# Mutating an antibody against a FabA/FabZ dehydratase

The target is beta-hydroxyacyl-(acyl-carrier-protein) dehydratase FabA/FabZ from Desulfovibrionaceae.

Target sequence: MDLRNHIENSATTLESRDGAYTRSFCFKPDFPGFDGHFPDNPILPGVVQVLLGELSSLIGLSAEYPNKKFTLESVTRCKFLRPVKPDETLCLKFTIKAKELKYITICSLTVNGETAASYQLIFSPKADL

Starting antibody Fv, with heavy (H:) and light (L:) chains each numbered sequentially: VH: EVQLVQSGAEVKKPGSSVKVSCKASGGTFRRYVISWVRQAPGQGLEWMGAIYPRRGTTNYAQKFQGRVTITADESTSTAYMELSSLRSEDTAVYYCARGSLWSLAGGYWGQGTLVTVSS VL: NFMLTQPHSVSESPGKTVTISCTRSSGDLIINGVQWYQQRPGSAPTTVIYEFIIRFSGVPDRFSGSIDSSSNSASLTISGLKTEDEADYYCQSFDFSTKYYVFGGGTKLTVL

Computed backbone of the complex, before any changes:
């Protein structure tokens, strides 16, 4: 499967400023993630929206903690507030909080300044083998 | 609103075949996945396979490979499931479901078709 | 090529809360999504929760979904149980690599 490749090919470079990370995405109508979701009214699935945060958070975590690898443990406070349609520019913004052995990314997705989704991703460092 | 209407109940002898239809009213199914799911008496839901008409592709669960054929006629918005070499264990209610690429979360299931295989 | 494991049955009294678990044997549950279906006797299944936590239209807010990535599991929670909630509940996930739709074995909920 090339879903992650499709996402990365639709994404800008992750940028960092003042402790916040940003990245933008634009999905064309032929993106497989729209199939069956929903005909005549394509809407980006919520699972894909969370995946955008996970992939981008891992990039940010790798930049701040280059000698660590991370596993997503949970998704909390997840809300979907407006549909995301093909050809819309979707802006992801997140911050990273580190507490004990937990690394939390606080994520929002916006379209033209309107919040489309918000959620928090909780990561743990991978155990060494 | 979309409804999935299936063909009526059938009684079959072992070794024969059955073909169940599923007609979608009130829309097309070109960009949907149409799945077939069966349920034997007192048992859980078992996915059999699916067709994705937009790409003309089918996918079958390993258990049914070689015995199941799923087709679609876009001009009539009708999908079909044919199961061959029937055995008594194939006695079940057969459902069609219309969903996204990711799930059956379109919320539309057919009413079910009881197929009884008895000697 | 994965399994979804659910408890065979759960029971609880009216007004109480029940949680039904769904554990995926391999692969990342979050990427593949989780749906929950309700099936009353003699009826076709209906969608309760899709994409982990989103209630389907018309589903009461006492139904909720959650995920726990550390155990690779999802849960359906029903609070304020009513006798009408007595049904079989199935989780379902999608295997992105094989395009298979995989169902859990189902959980019979009894409201006593």
């Amino acid at each position: 499967m090339d879903l992650r490749n499709h996402i990365e090919n639709s994404a800008t470079t992750l940028e960092s400023r003042d402790g916040a990370y940003t990245r933008s995405f634009c999905f064309k109508p032929d993106f497989p993630g729209f199939d069956g979701h929903f005909p005549d009214n394509p809407i980006l699935p919520g699972v894909v929206q969370v995946l955008l945060g996970e992939l981008s958070s891992l990039i940010g975590l790798s930049a701040e903690y280059p000698n660590k690898k991370f596993t997503l443990e949970s998704v909390t406070r997840c809300k979907f507030l407006r549909p995301v349609k093909p050809d819309e520019t979707l802006c992801l913004k997140f911050t990273i909080k580190a507490k004990e052995l937990k690394y939390i990314t606080i994520c929002s997705l916006t379209v033209n300044g309107e919040t489309a989704a918000s959620y928090q991703l909780i990561f743990s460092p991978k155990a060494d083998l | 609103e979309v409804q999935l209407v299936q063909s009526g109940a059938e009684v079959k002898k072992p070794g024969s075949s059955v073909k169940v239809s599923c007609k979608a009213s009130g829309g097309t199914f070109r960009r949907y996945v149409i799945s077939w799911v069966r349920q034997a008496p007192g048992q859980g839901l078992e996915w059999m396979g699916a067709i994705y008409p937009r790409r003309g592709t089918t996918n079958y669960a390993q258990k049914f490979q070689g015995r199941v054929t799923i087709t679609a006629d876009e001009s009539t918005s009708t999908a079909y499931m044919e199961l061959s070499s029937l055995r008594s264990e194939d006695t079940a209610v057969y459902y069609c479901a219309r969903g996204s690429l990711w799930s059956l979360a379109g919320g539309y299931w057919g009413q079910g078709t009881l197929v009884t295989v008895s000697s | 090529n994965f399994m979804l494991t659910q408890p065979h049955s759960v029971s609880e009294s009216p007004g109480k809360t029940v949680t039904i678990s769904c554990t995926r044997s391999s692969g990342d549950l979050i990427i593949n999504g989780v749906q929950w279906y309700q099936q009353r006797p003699g009826s076709a299944p209906t969608t309760v929760i899709y994409e982990f936590i989103i209630r389907f239209s018309g589903v009461p807010d006492r139904f909720s979904g959650s995920i726990d990535s550390s155990s690779n599991s999802a849960s359906l929670t029903i609070s304020g149980l009513k006798t009408e909630d007595e049904a079989d509940y199935y989780c379902q996930s999608f295997d992105f690599s094989t395009k298979y739709y995989v169902f859990g074995g189902g959980t019979k909920l009894t409201v006593l």

All structures and binding changes here are computed predictions, not measurements.

1. Does mutating H:Arg31 to Ser and H:Tyr52 to Trp make the antibody stick better in the prediction? No, predicted binding gets worse. The positions lie in the binding loops CDR-H1 and CDR-H2, but neither design can be placed reliably on the target, so contacts cannot explain the drop. The starting design remains the template, the best design so far and the base for the next variant.

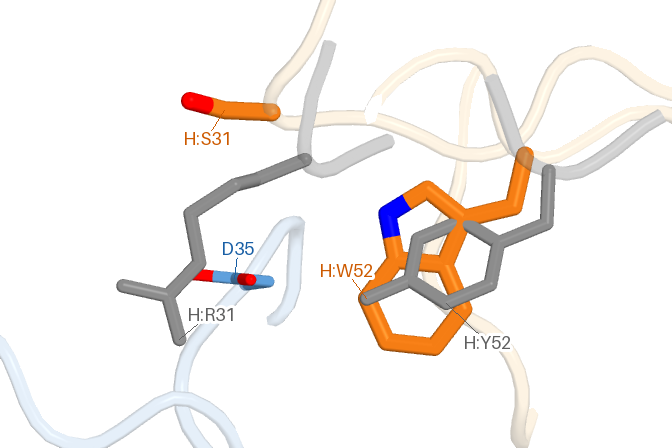
H:Arg31 to Ser and H:Tyr52 to Trp near target Asp35, with the old binder laid onto the new pose, old side chains in gray, new ones in orange and target residues in blue. These views use one predicted model apiece and draw its polar contacts as dashes; the description keeps to bonds found in a majority of the models.

2. Which way does H:Arg31 to Lys shift predicted affinity? Downward. Lysine keeps the positive charge in CDR-H1, so arginine's reach or its broader hydrogen-bonding group may matter. Without a dependable pose for either design, that is only an inference.

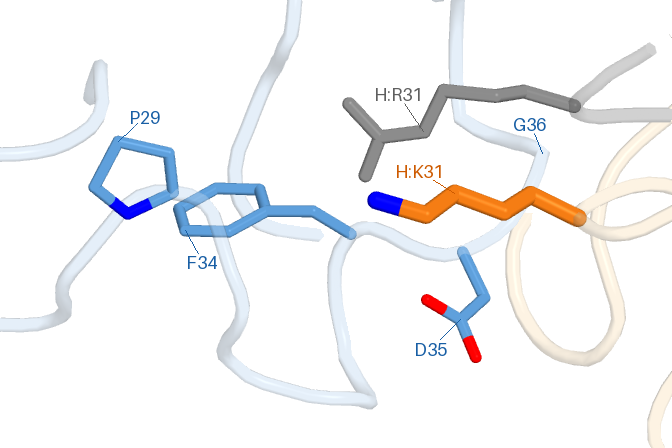
H:Arg31 to Lys, with target Pro29, Phe34, Asp35 and Gly36.

3. Is H:Arg55 to Lys a help, a hindrance or neither for modelled binding? Neither, really. This CDR-H2 position tolerates an exchange of positive side chains, but the binding geometry is still unresolved, and the template keeps arginine.

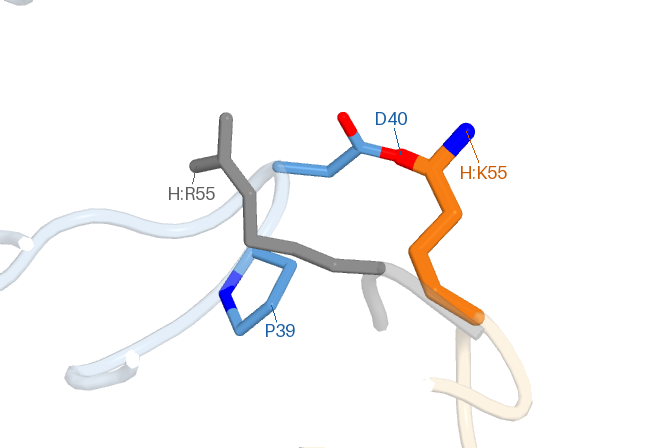
H:Arg55 to Lys near target Pro39 and Asp40, with the old binder laid onto the new pose.

4. Does L:Ile30 to Leu enhance computed binding? No, it reduces it. The mutation moves the branch point of a hydrophobic side chain in CDR-L1. Shape may matter here, though both poses are too uncertain to show how.

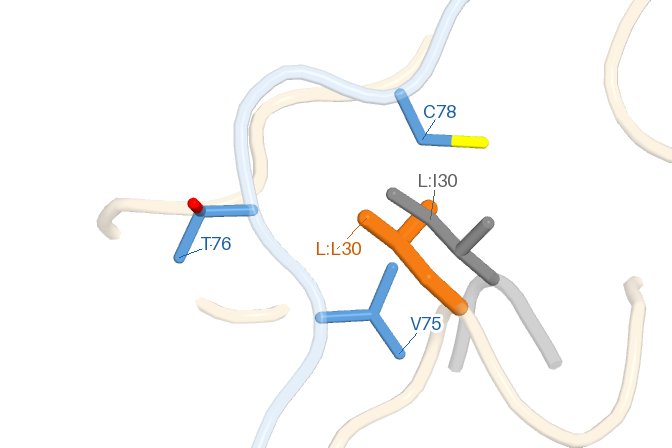
L:Ile30 to Leu near target Val75, Thr76 and Cys78, with the old binder laid onto the new pose.

5. Is L:Phe56 to Pro expected to leave the target more firmly bound? Yes, more firmly. The antibody now has a credible pose, yet the new proline in CDR-L2 makes no consistent contact with the target. Proline restricts the backbone, so the benefit may come indirectly, through loop shape. This variant becomes the template.

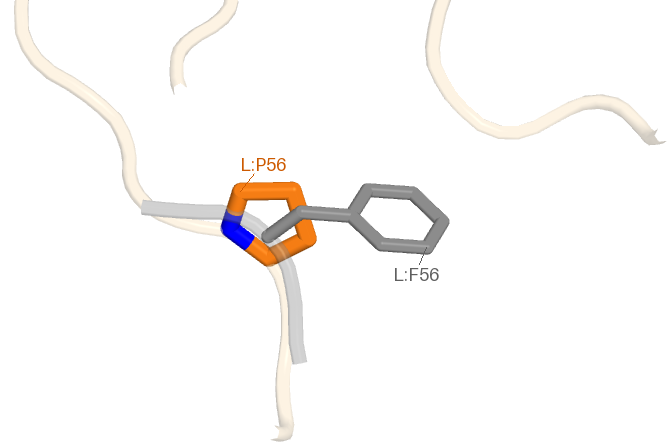
L:Phe56 to Pro, with the old binder laid onto the new pose and no target residue near enough to draw.

6. How does H:Ser103 to Tyr rank against the template? Below it in predicted binding. The serine in CDR-H3 has no regular partner on the target, and with tyrosine the pose becomes uncertain again. The loop may have trouble accommodating a large ring.

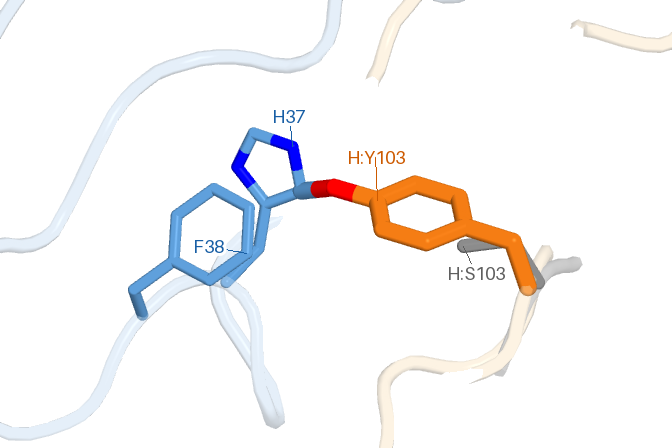
H:Ser103 to Tyr, with target His37 and Phe38.

7. Do H:Arg31 to Trp and H:Gly106 to Val improve the modelled grip? No, they make it far worse. In the template, H:Arg31 hydrogen-bonds to the backbone of target Pro29, Asp30 and Phe31, lies against Asp30 and Asp35, and forms a salt bridge with Asp35. Its own backbone bonds to that of target Gly36, while H:Gly106 in CDR-H3 only grazes target Phe38 and Pro39. The variant has no trustworthy pose. Tryptophan lacks the charge that suits this acidic patch, and valine may strain its loop, but their effects cannot be separated.

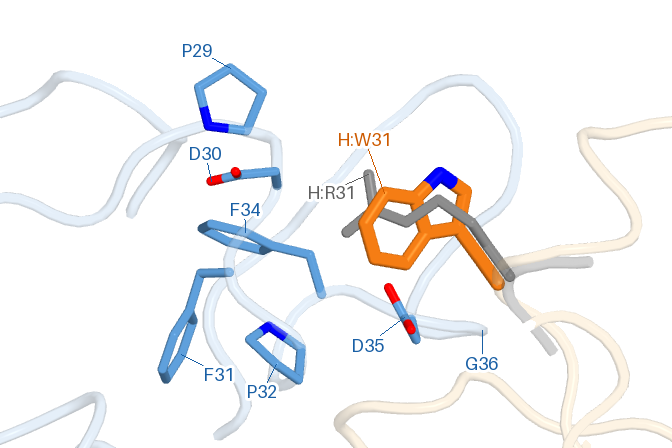
H:Arg31 to Trp near target Pro29, Asp30, Phe31, Asp35 and Gly36, with the variant laid onto the earlier design's pose.

8. In which direction does L:Ile31 to Leu move affinity in the prediction? Neither; it is likely unchanged. This CDR-L1 side chain leaves target Leu72 for Val50 and Val75, and neighboring L:Ile30 picks up target Cys78. Trading hydrophobic partners seems to bring no net benefit, so the template stands.

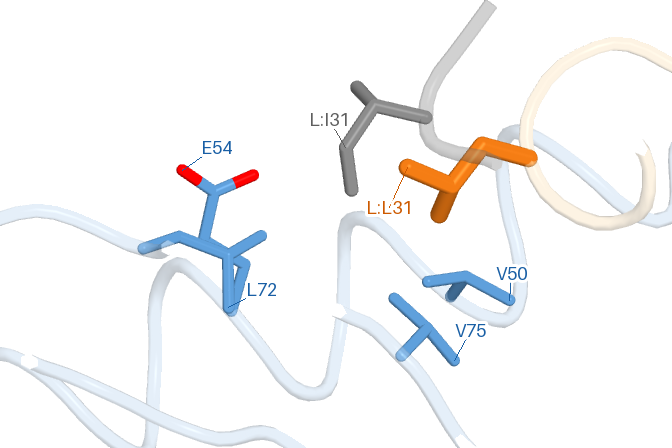
L:Ile31 to Leu, with target Val50, Glu54, Leu72 and Val75.

9. Does L:Ile30 to Val help or hinder predicted binding? It does neither. Both side chains rest against target Val75. Valine keeps isoleucine's branching next to the backbone, which may be why it is tolerated where leucine, on the starting design, is not. The template keeps isoleucine.

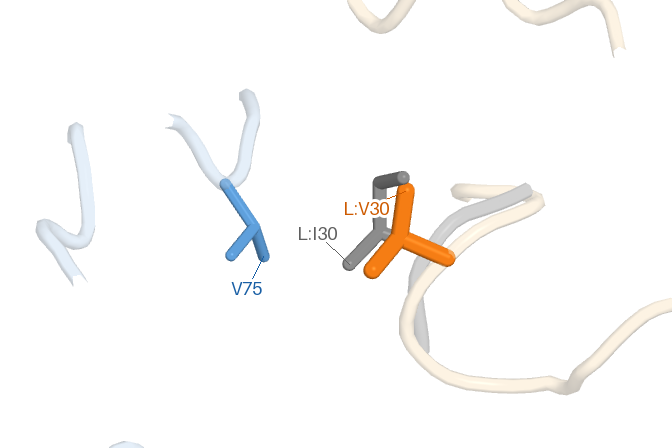
L:Ile30 to Val, with target Val75.

10. Does H:Arg55 to Tyr enhance modelled binding? Yes, it does. Arginine's hydrogen bond to the backbone of target Met1 gives way to tyrosine packing against Met1 and Pro32. Since lysine makes little difference here, these nonpolar residues may prefer a ring to a charge. The light chain adjusts too: L:Ile30 gains target Cys78, and L:Ile31 gains target Val75. Hydrogen bonds to the target backbone are lost between H:Arg31 and Asp30 and between L:Ser69 and Val75. The tyrosine joins the template.

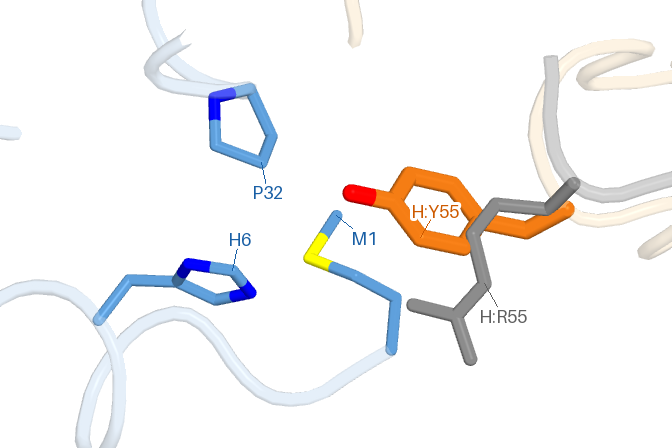
H:Arg55 to Tyr, with target Met1, His6 and Pro32.

11. On this template, is H:Ser103 to Tyr predicted to hold the target more firmly? No, less firmly. Where serine has no lasting contact, tyrosine hydrogen-bonds to the backbone of target Gly36 and presses against His37 and Phe38. However, H:Ser100 loses its contact with target His37, so the ring may be displacing a more useful interaction.

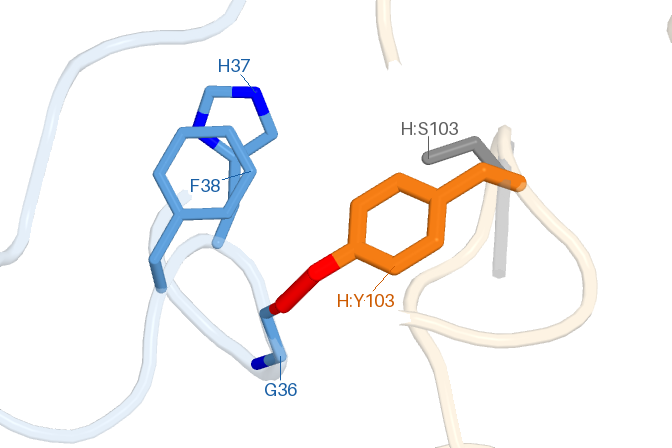
H:Ser103 to Tyr, with target Gly36, His37 and Phe38.

12. Where does the variant with L:Ile30 to Val and L:Ile31 to Lys rank? Above the template in computed binding. L:Val30 keeps isoleucine's contact with target Cys78 and adds Val75. L:Lys31 gives up target Val75, lies along Leu72 and forms a salt bridge with Glu54. Elsewhere, L:Phe52 gains target Phe80 and H:Tyr52 loses target Met1. Lysine's nonpolar stem and charged tip plausibly suit a hydrophobic patch beside an acid. Valine alone is neutral on an earlier template, but lysine is not tested alone, so the gain belongs to the pair. Both are carried forward.

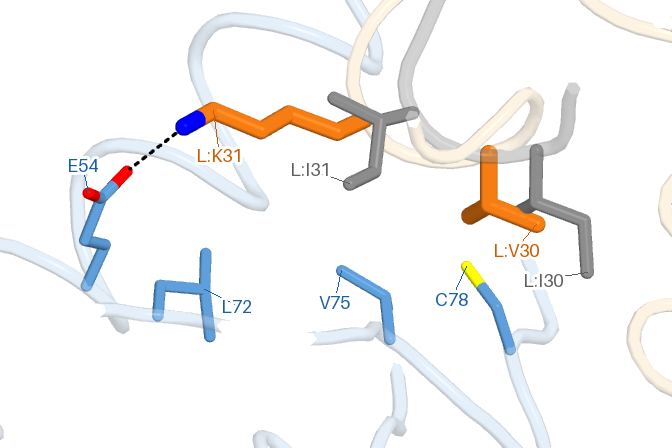
L:Ile30 to Val and L:Ile31 to Lys, with target Glu54, Leu72, Val75 and Cys78.

13. Do H:Gly99 to Asn and L:Tyr50 to Met make the antibody stick better in the model? No, predicted binding is far worse. Glycine and asparagine in CDR-H3 both just brush target Asp35 and Gly36, while tyrosine and methionine in the light-chain framework both meet target Phe38. H:Arg98 gains target Pro39, and H:Tyr32 loses target Gly36. These modest shifts do not explain so large a drop. Losing glycine's flexibility or tyrosine's flat ring could contribute.

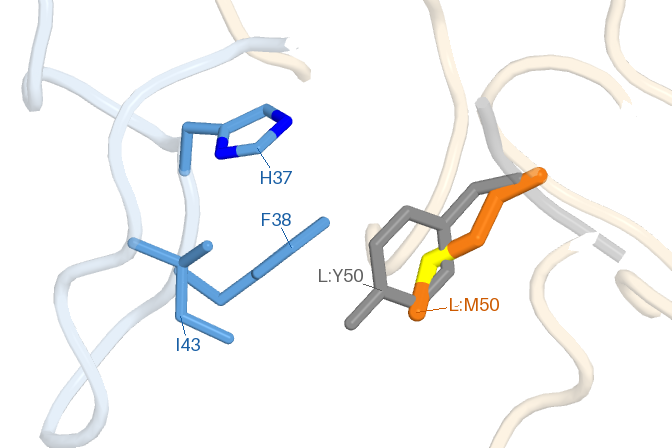
L:Tyr50 to Met, with target His37, Phe38 and Ile43.

14. With L:Val30 and L:Lys31 in place, which way does H:Ser103 to Tyr shift expected affinity? Downward again. Unlike serine, tyrosine reaches the backbone of target Gly36 and packs against His37 and Phe38, and once more H:Ser100 loses target His37. Added contacts at one position need not improve the whole interface.

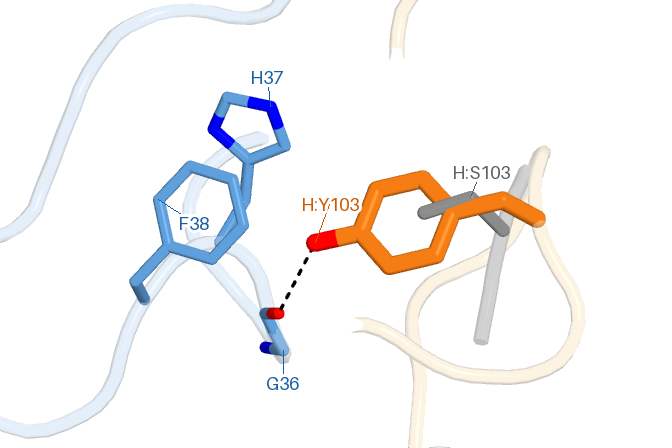
H:Ser103 to Tyr beside target Gly36, His37 and Phe38.

15. Are H:Tyr32 to Leu and L:Tyr50 to Ile together a help, a hindrance or neither? A large hindrance to predicted binding. In CDR-H1, leucine keeps tyrosine's contact with target Pro39 but loses Gly36, while L:Ile50 still meets target Phe38. Target Asp35 loses its packing with H:Arg31 and H:Tyr52, along with its hydrogen bond to the latter. New contacts from H:Arg54, H:Arg98 and L:Ile53 to target Asp35, Pro39 and Phe80, respectively, do not compensate. One or both of the replaced rings may help seat this target loop, and the template keeps both.

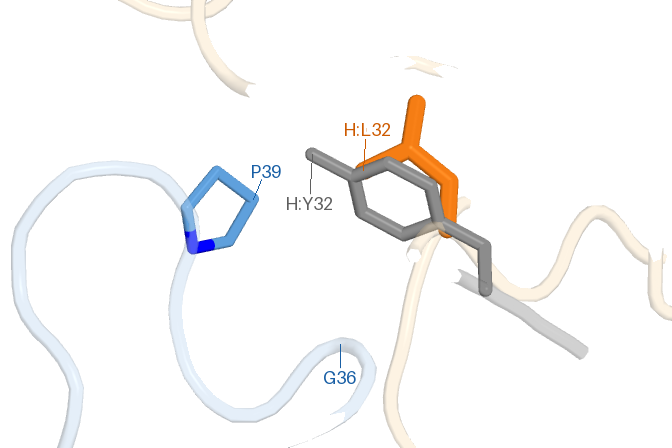
H:Tyr32 to Leu, with target Gly36 and Pro39.

The best design is variant 12, which carries H:Arg55 to Tyr, L:Ile30 to Val, L:Ile31 to Lys and L:Phe56 to Pro. Its predicted binding is far better than the starting design's, and its interface is modelled with moderate confidence.

Final sequence: VH: EVQLVQSGAEVKKPGSSVKVSCKASGGTFRRYVISWVRQAPGQGLEWMGAIYPRYGTTNYAQKFQGRVTITADESTSTAYMELSSLRSEDTAVYYCARGSLWSLAGGYWGQGTLVTVSS VL: NFMLTQPHSVSESPGKTVTISCTRSSGDLVKNGVQWYQQRPGSAPTTVIYEFIIRPSGVPDRFSGSIDSSSNSASLTISGLKTEDEADYYCQSFDFSTKYYVFGGGTKLTVL

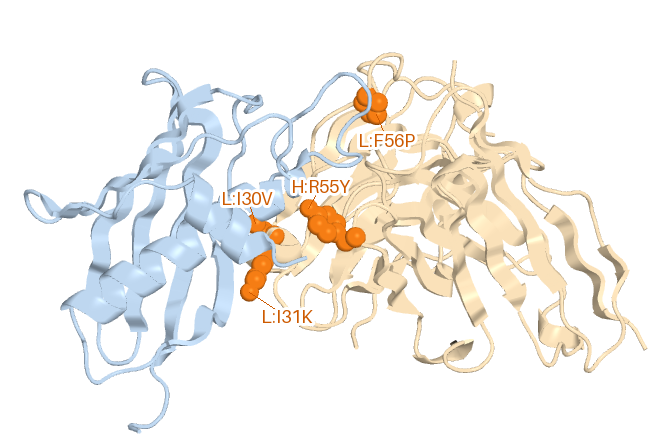
The final complex, with the target in pale blue, the binder in pale orange and the side chains that differ from the start as orange spheres.

The predictions favor a binder that grips the target stretch from Pro29 to Pro39 with positive charges and aromatic rings. H:Arg31 and H:Arg54 form salt bridges with target Asp35 and bond to nearby backbone, while H:Tyr52 hydrogen-bonds to the same aspartate. H:Tyr32 covers target Gly36 and Pro39, L:Tyr50 meets target Phe38, and H:Tyr55 lies against target Met1 and Pro32.

In CDR-L1, they favor valine or isoleucine at L:30, by target Val75 and Cys78, and the best design pairs L:Val30 with L:Lys31, which reaches target Glu54. Proline is preferred at L:56, apparently for indirect reasons. The model also sets H:Trp102 against a hydrophobic patch including target Leu3, Pro45, Val47 and Val48, and bonds L:Glu51 to target His37 and Gly46, although no variant tests either position.

The predictions argue against replacing H:Arg31, even with lysine, and against tyrosine at H:103 or leucine at L:30. The largest predicted losses come from paired mutations, so the caution is shared within each pair: H:Arg31 with H:Gly106, and L:Tyr50 with either H:Gly99 or H:Tyr32.